Binder design against a YdhG-like domain-containing protein

The target is a YdhG-like domain-containing protein from unclassified Cryomorphaceae.

Target sequence: MNPEVDTLIEDATRWNSELQFLRGLVLQAPLVEEVKWGQPCYTYEGRNILILGGFKNYFVLSLMKGALIADPHALLSKPGPNSVEGRWMKFTSMAEAEAAAPYVLDYVLAAIDAEQRGLRIEKPANEFEVPAELEAAYEVTQGLREAFEVLTVGRQRTYLMFFTAAKQSATVSARIDKFTPRILRGKGMNDCVCGHSQKMPGCDGSHKMYPGSVTC

Starting minibinder: MSEEEEFSDEFYDILDEFIALLYEADFPESDFFIEKIQQNLKGKNIKALEKLAKNLREFIEEYVDEEDQYELLDELDKLEKFVEKKKKKQ

Folding the sequences together gives this model.
């Protein structure tokens, strides 16, 4: 056992016993235990296989190539909607981790095999689709297309993810309309324009129709 | 950590760009690090964010394909400079 990992788990604000439990399970596989990126990391022949991590309301065993192995016990989920190869075993209690325990070694061995075989998933194209509601806004508001397209790729993506998180088209359109003045001034979605309303709880920037007036 | 500090519009702009780039790079642990960033923001823990940025740099350099690294590292540089500048004003 690596003493740096001992310290890292002991210093965790939550899930100490649960992380130690998972640690014991994964070390049944022929893995080397290290601290990488501030987390317990487990490698095979120098290749990263899994990490353990605790969050406020859950803890995880994260398989870096989890999409490339079978999931016969339905233990794996996507960390987020855009995850391609990574998968989590996500737990909210010791009891959940104990229920998974009989299967963890098999998953870890499958993950080692996938890495040894060099299995990969082809990365998707690095383009966002512009929603129809934004295209419509381009036709109604002069200069909006140019202003949006000169934003950095990341700012464009942040806006697009926010706009399209709404399920209803009218909500998407309303979000675009709300941020149109901000886009026209070359501002990212989370630029603090609401400093005038900093005193208001729940000011999330949704009323940032008045650029340059707010400091956070 | 125990310190709460206000973050500027500039910081949030840099952070939004970086989070979007993490999503775009599509590496296995992007959501792991995004969640860590968000938790440290809620605590307004500048020292924890500094340590996290160092950890992210190491991860990006080791694990992210070279063609995807440039924008991530460039934006991370801006974040680290801002964190360092914030510490000096203390």
């Amino acid at each position: 056992m690596n003493p740096e990992v001992d310290t890292l788990i002991e210093d965790a604000t939550r899930w100490n016993s649960e992380l130690q439990f998972l640690r014991g399970l994964v070390l049944q596989a022929p893995l080397v235990e290290e601290v990488k990126w501030g987390q317990p990391c487990y490698t095979y022949e120098g290749r990263n296989i899994l990490i353990l991590g605790g969050f406020k309301n859950y803890f995880v065993l994260s398989l870096m190539k989890g999409a490339l192995i079978a999931d016969p016990h339905a233990l794996l989920s996507k960390p987020g909607p855009n995850s391609v190869e990574g998968r989590w075993m996500k737990f909210t209690s010791m009891a959940e981790a104990e229920a998974a325990a009989p299967y963890v070694l098999d998953y870890v061995l499958a993950a080692i095999d996938a890495e040894q075989r060099g299995l990969r998933i082809e990365k998707p194209a690095n383009e966002f689709e512009v929603p129809a509601e934004l295209e419509a806004a381009y036709e109604v508001t002069q200069g909006l297309r140019e202003a949006f397209e000169v934003l950095t790729v990341g700012r464009q993506r942040t806006y697009l993810m926010f706009f399209t998180a709404a399920k209803q088209s009218a909500t998407v359109s309303a979000r675009i309309d709300k941020f149109t003045p901000r886009i026209l001034r070359g501002k990212g979605m989370n630029d603090c324009v609401c400093g005038h309303s900093q005193k208001m709880p729940g000011c999330d920037g949704s009323h940032k129709m008045y650029p340059g007036s707010v400091t956070c | 950590m125990s310190e709460e500090e206000e973050f500027s519009d500039e910081f949030y702009d840099i952070l939004d760009e970086f989070i979007a780039l993490l999503y775009e790079a599509d590496f296995p642990e992007s959501d792991f690090f995004i969640e860590k960033i968000q938790q440290n923001l809620k605590g307004k823990n500048i020292k924890a964010l500094e340590k996290l940025a160092k950890n992210l740099r190491e991860f990006i350099e080791e694990y992210v394909d070279e063609e995807d690294q440039y924008e991530l590292l460039d934006e991370l540089d801006k974040l680290e400079k801002f964190v360092e500048k914030k510490k000096k004003k203390q």

All structures and outcomes here are computed predictions, and none has been checked by experiment.

1. The first mutant is E29→M, in binder helix 2, where the glutamate packs against target I51 and M64 and hydrogen-bonds to S62. It is predicted to match the starting design in binding. Methionine keeps the packing in a shifted pose but loses the hydrogen bond, which seems dispensable. The start remains the working design.

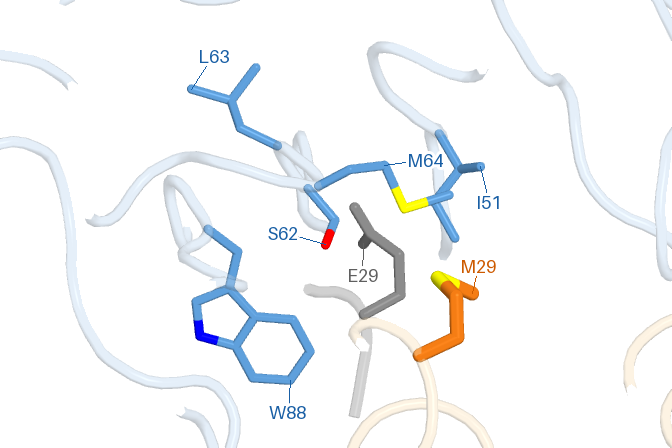
E29→M near target I51, S62 and M64, with the old side chain gray, the new one orange and target residues blue. Here and below, any dashes link polar atoms that lie close in one sampled model; only those that persist from model to model count as bonds in the text.

2. F32→A comes with D68→E. Binder F32 sits among target Q39, I51, G53, F55 and V60, while D68, in helix 4, has no stable contact. The predicted outcome is a large loss of binding, and no reliable pose emerges. Emptying a mostly hydrophobic pocket is the likely cause, though neither substitution is isolated.

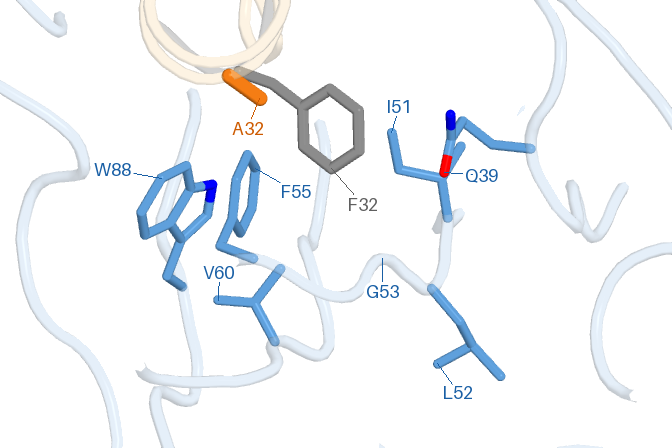
F32→A overlaid on the earlier pose, among target I51, F55 and V60.

3. D13→S changes a helix 1 residue with no lasting contact, and N55→I a helix 3 residue resting on target W37. They leave the modelled hold on the target as it was. The pose shifts and isoleucine still meets W37, so hydrophobicity alone seems to add little. Neither is kept.

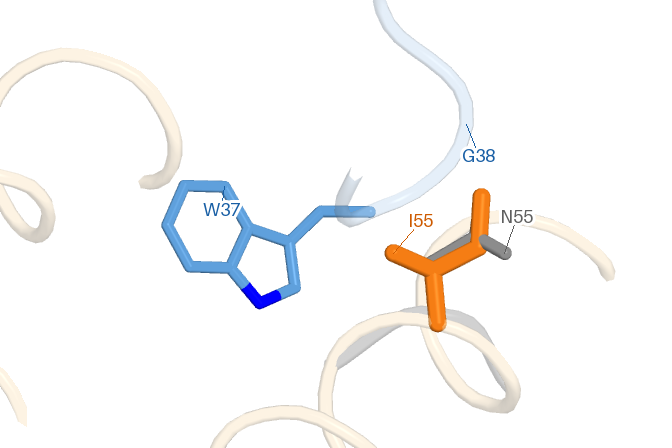
N55→I beside target W37 and G38, with the old binder overlaid on the new pose.

4. E29→K reverses the charge beside target I51, S62 and M64. The computed binding call is a loss, with no dependable pose. Since methionine is tolerated, the added positive charge is a likelier culprit than the missing acid.

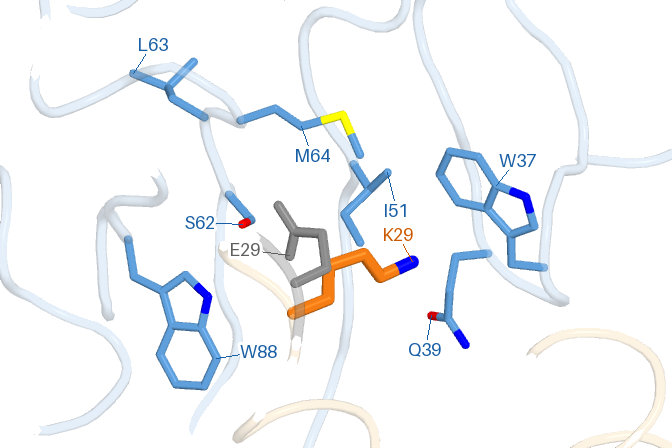
E29→K overlaid on the earlier pose, near target I51, S62 and M64.

5. F59→L replaces a helix 3 ring that packs against target W37. This mutant is predicted to outperform the working design, and takes its place. Leucine keeps that contact while the pose shifts, adding contacts from binder D31 to target G80 and the S83 backbone, and from binder F33 to target Q39. The smaller side chain may let helix 2 settle closer.

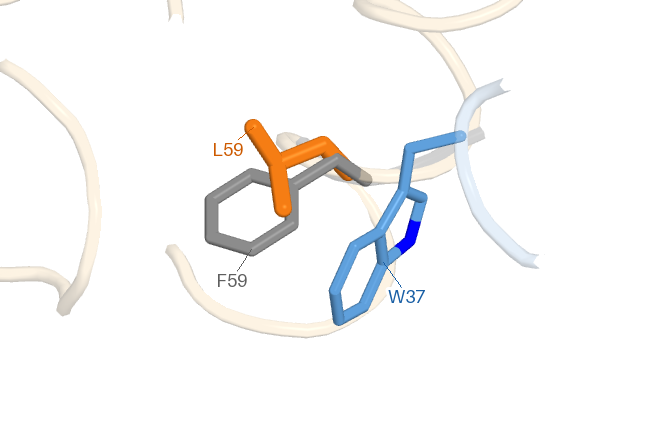
F59→L beside target W37, with the old binder overlaid on the new pose.

6. E24→Q neutralizes a helix 1 residue that grazes target K123, R157, T158 and M161, and F32→I shrinks the ring in the pocket, which now includes target W88. The expected result is a large loss of binding, with no credible pose. Lost charge attraction, poorer pocket filling or both could be responsible.

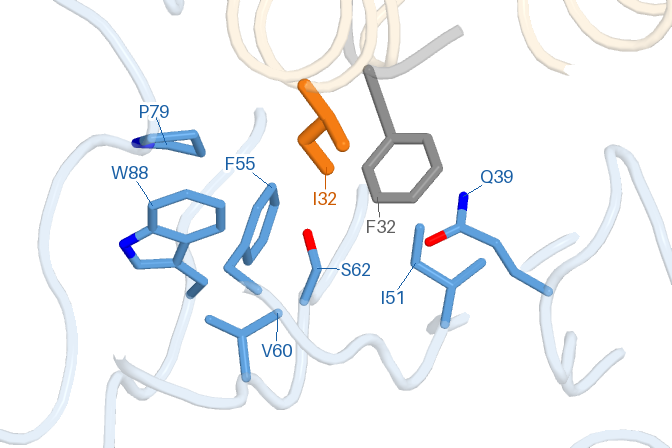
F32→I among target I51, F55, V60 and W88.

7. A20→V and N55→H alter binder residues touching target F162 and W37, respectively. They tighten the predicted hold and enter the working design together. Valine reaches target T158, M161, F162 and M189, histidine adds G38, and binder D13 gains a salt bridge to target R175. Better filling of the hydrophobic patch under helix 1 is plausible, but histidine may contribute too.

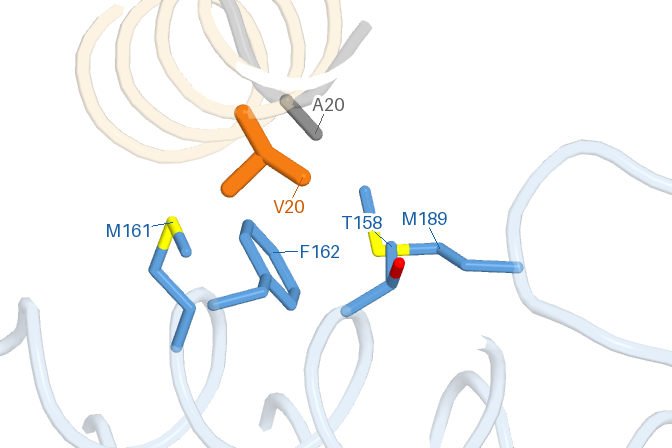
A20→V against target T158, M161, F162 and M189.

8. E29→L, D31→I and F33→T all fall in helix 2. E29 contacts target I51, S62 and M64; D31 packs against target P79 and G80 and hydrogen-bonds to S83; F33 touches target W37, Q39 and I51. The modelled binding call is a large loss, and the binder cannot be placed reliably. Removing hydrogen bonds and an aromatic ring together may be too much.

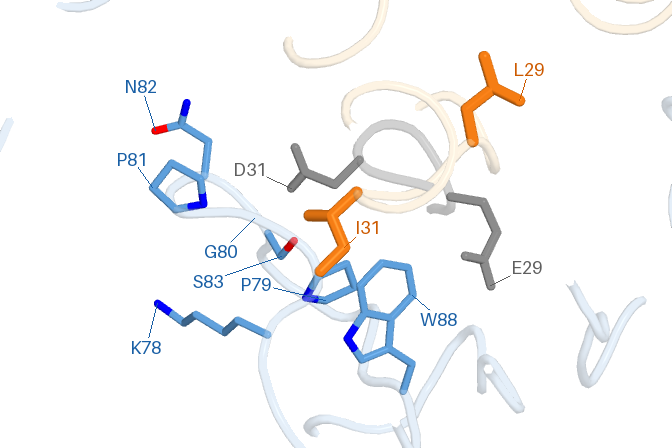
D31→I and E29→L overlaid on the earlier pose, with target P79, G80 and S83.

9. D16→N and E24→M remove two acids from helix 1. D16 forms a salt bridge with target R175, while E24 now pairs with target K123 and R157 and hydrogen-bonds to T158. This mutant is predicted to bind far less well than the working design. Asparagine makes no stable contact, methionine only packs against T158, and binder D13 loses its salt bridge too. This basic surface appears to need acidic partners.

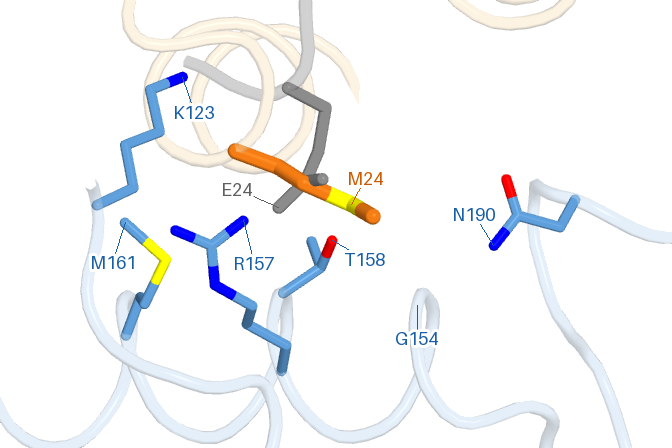
E24→M near target K123, R157 and T158.

10. E35→M replaces a helix 2 glutamate that lies against target F55 and hydrogen-bonds to Y58. The computed outcome is a large loss of binding. Methionine touches target F55, P79 and W88, but the hydrogen bond goes, as does binder E62's contact with target W37. These changes do not clearly explain so large a drop.

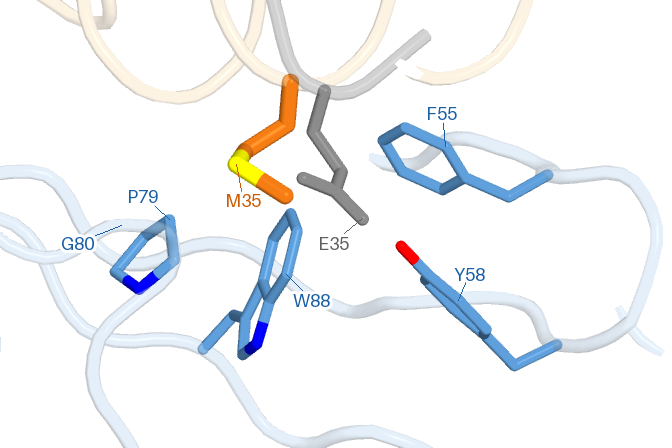
E35→M near target F55, Y58, P79 and W88.

11. Y23→S, D31→S and F32→S shorten three binder side chains: Y23 touches target N82 and M161, D31 the P79–S83 loop, and F32 the pocket. The expected hold becomes far looser, with no trustworthy pose. As with alanine, a vacated pocket is suspect, though the other substitutions may share the blame.

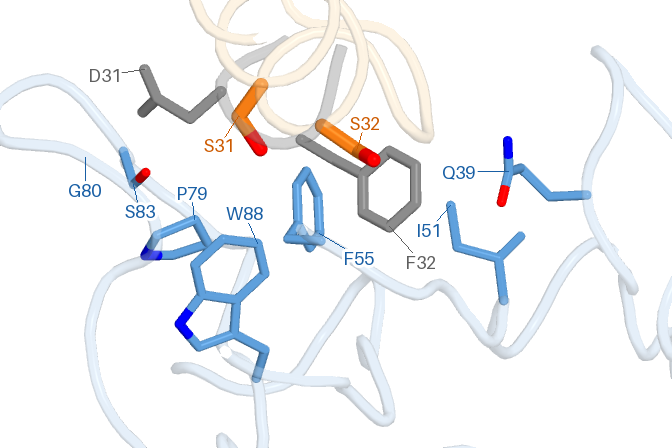
F32→S and D31→S overlaid on the earlier pose, near target I51, F55, S83 and W88.

12. Y23→E replaces the tyrosine against target N82 and M161, and Q39→D changes a binder residue that meets target F55 and the K56 backbone. The predicted binding call is a gain, and both join the working design. Both positions keep their contacts, E23 adds a hydrogen bond to target N82, and binder E29 trades target I51 and S62 for W37 and N48. The new bond may help, as may extra negative charge near target lysines.

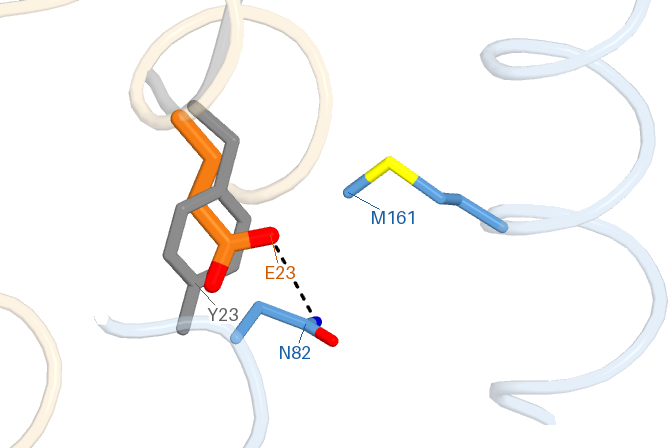
Y23→E beside target N82 and M161.

13. E29→P, E58→Q and D68→T come together. Binder E29 contacts target W37, N48 and M64, E58 only brushes W37, and D68 has no regular partner. This mutant is predicted to match the working design and is set aside. Proline keeps the W37 and M64 packing, again suggesting that position 29 needs no hydrogen bond.

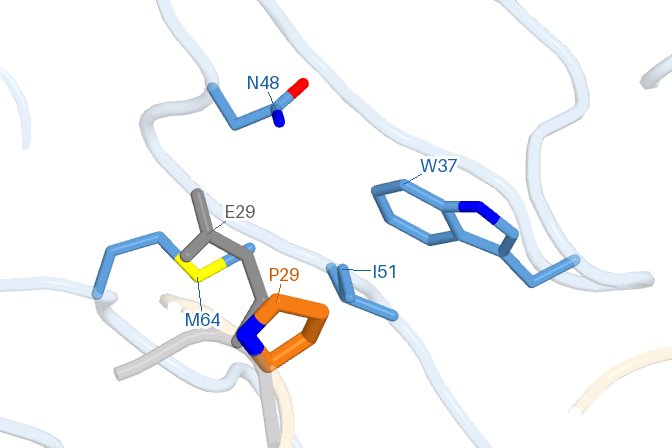
E29→P near target W37, N48 and M64.

14. D13→L, D31→Q and E35→P alter binder residues that contact, in turn, target R175; P79, S83 and the G86 backbone; and F55, P79 and W88. The modelled outcome is no real change in binding, and none is kept. Leucine swaps the salt bridge for packing on target F162, glutamine retains S83 and G86, and proline keeps all of E35's partners. Position 35 apparently need not be acidic, so the methionine result stays unexplained.

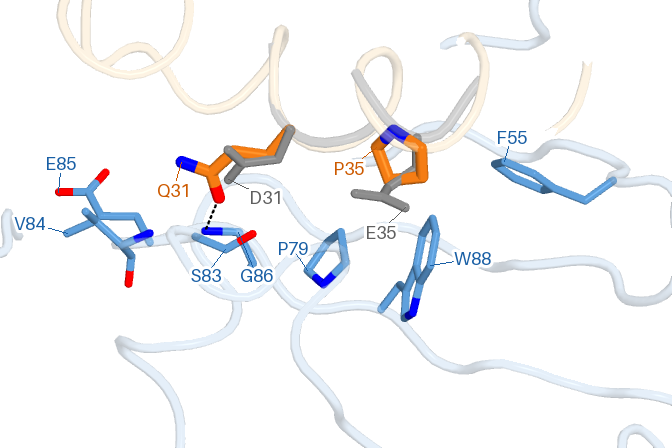
E35→P and D31→Q near target F55, P79, S83 and W88.

15. E17→R and L21→N change helix 1 residues, the first lying against target F162 and M189, the second against N190. Y63→H changes a helix 3 residue contacting target W37 and N48. The predicted hold tightens, and all three enter the working design. Arginine keeps the packing and hydrogen-bonds to target N190 and the M189 backbone, asparagine also bonds to N190, and histidine retains only W37. The new bonds may outweigh repulsion from nearby target R182, though no substitution is isolated.

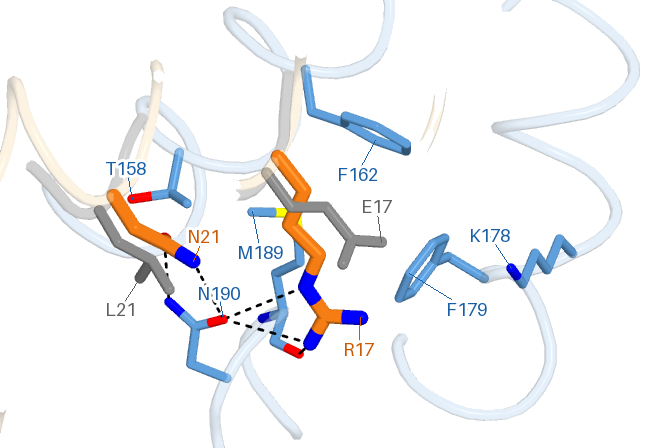
E17→R and L21→N near target F162, M189 and N190.

16. R17→M removes the arginine bonded to target M189 and N190, and F32→I again shrinks the pocket residue. The computed binding call is no change, so neither is kept. Methionine packs against target F162, F179 and M189, while isoleucine retains target I51, F55 and V60. Isoleucine can evidently serve in this background, which casts suspicion on E24→Q in mutant 6, although the designs differ.

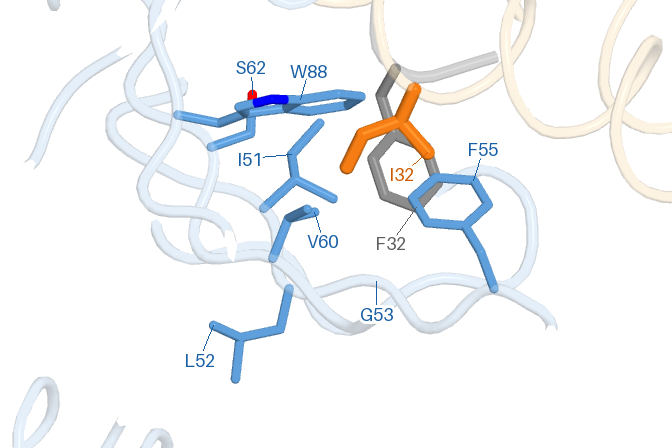
F32→I among target I51, F55, V60 and W88.

The best design is mutant 15, carrying E17→R, A20→V, L21→N, Y23→E, Q39→D, N55→H, F59→L and Y63→H. It is predicted to bind far better than the start, with a confidently modelled interface.

Final sequence: MSEEEEFSDEFYDILDRFIVNLEEADFPESDFFIEKIQDNLKGKNIKALEKLAKHLRELIEEHVDEEDQYELLDELDKLEKFVEKKKKKQ

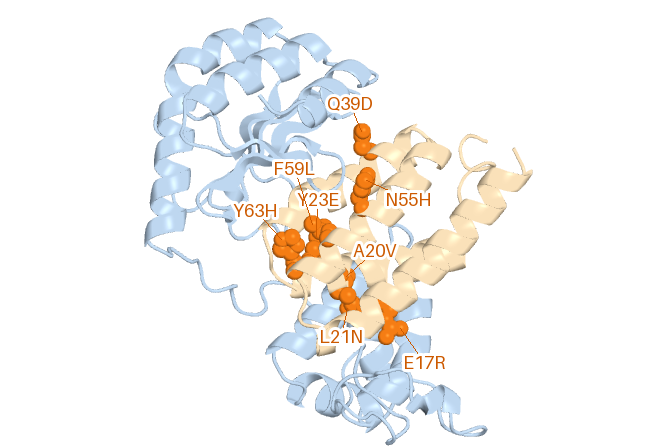
The final complex, with the target pale blue, the binder pale orange and side chains that differ from the start as orange spheres.

The predictions favor a sizeable hydrophobic residue at binder position 32, in the pocket lined by target I51, F55, V60 and W88. On helix 1 they favor acids at 16 and 24, facing target R175, K123 and R157; valine at 20, against target M161 and F162; and hydrogen-bonding side chains at 21 and 23, for target N190 and N82. Position 17 suits a long side chain, either arginine or methionine. Around target W37 they favor leucine at binder position 59, with histidines at 55 and 63. Much of this rests on combined substitutions.

The predictions disfavor lysine at 29, methionine at 35, and combinations that put alanine or serine at 32, remove the acid at 24, or replace 29, 31 and 33 with leucine, isoleucine and threonine.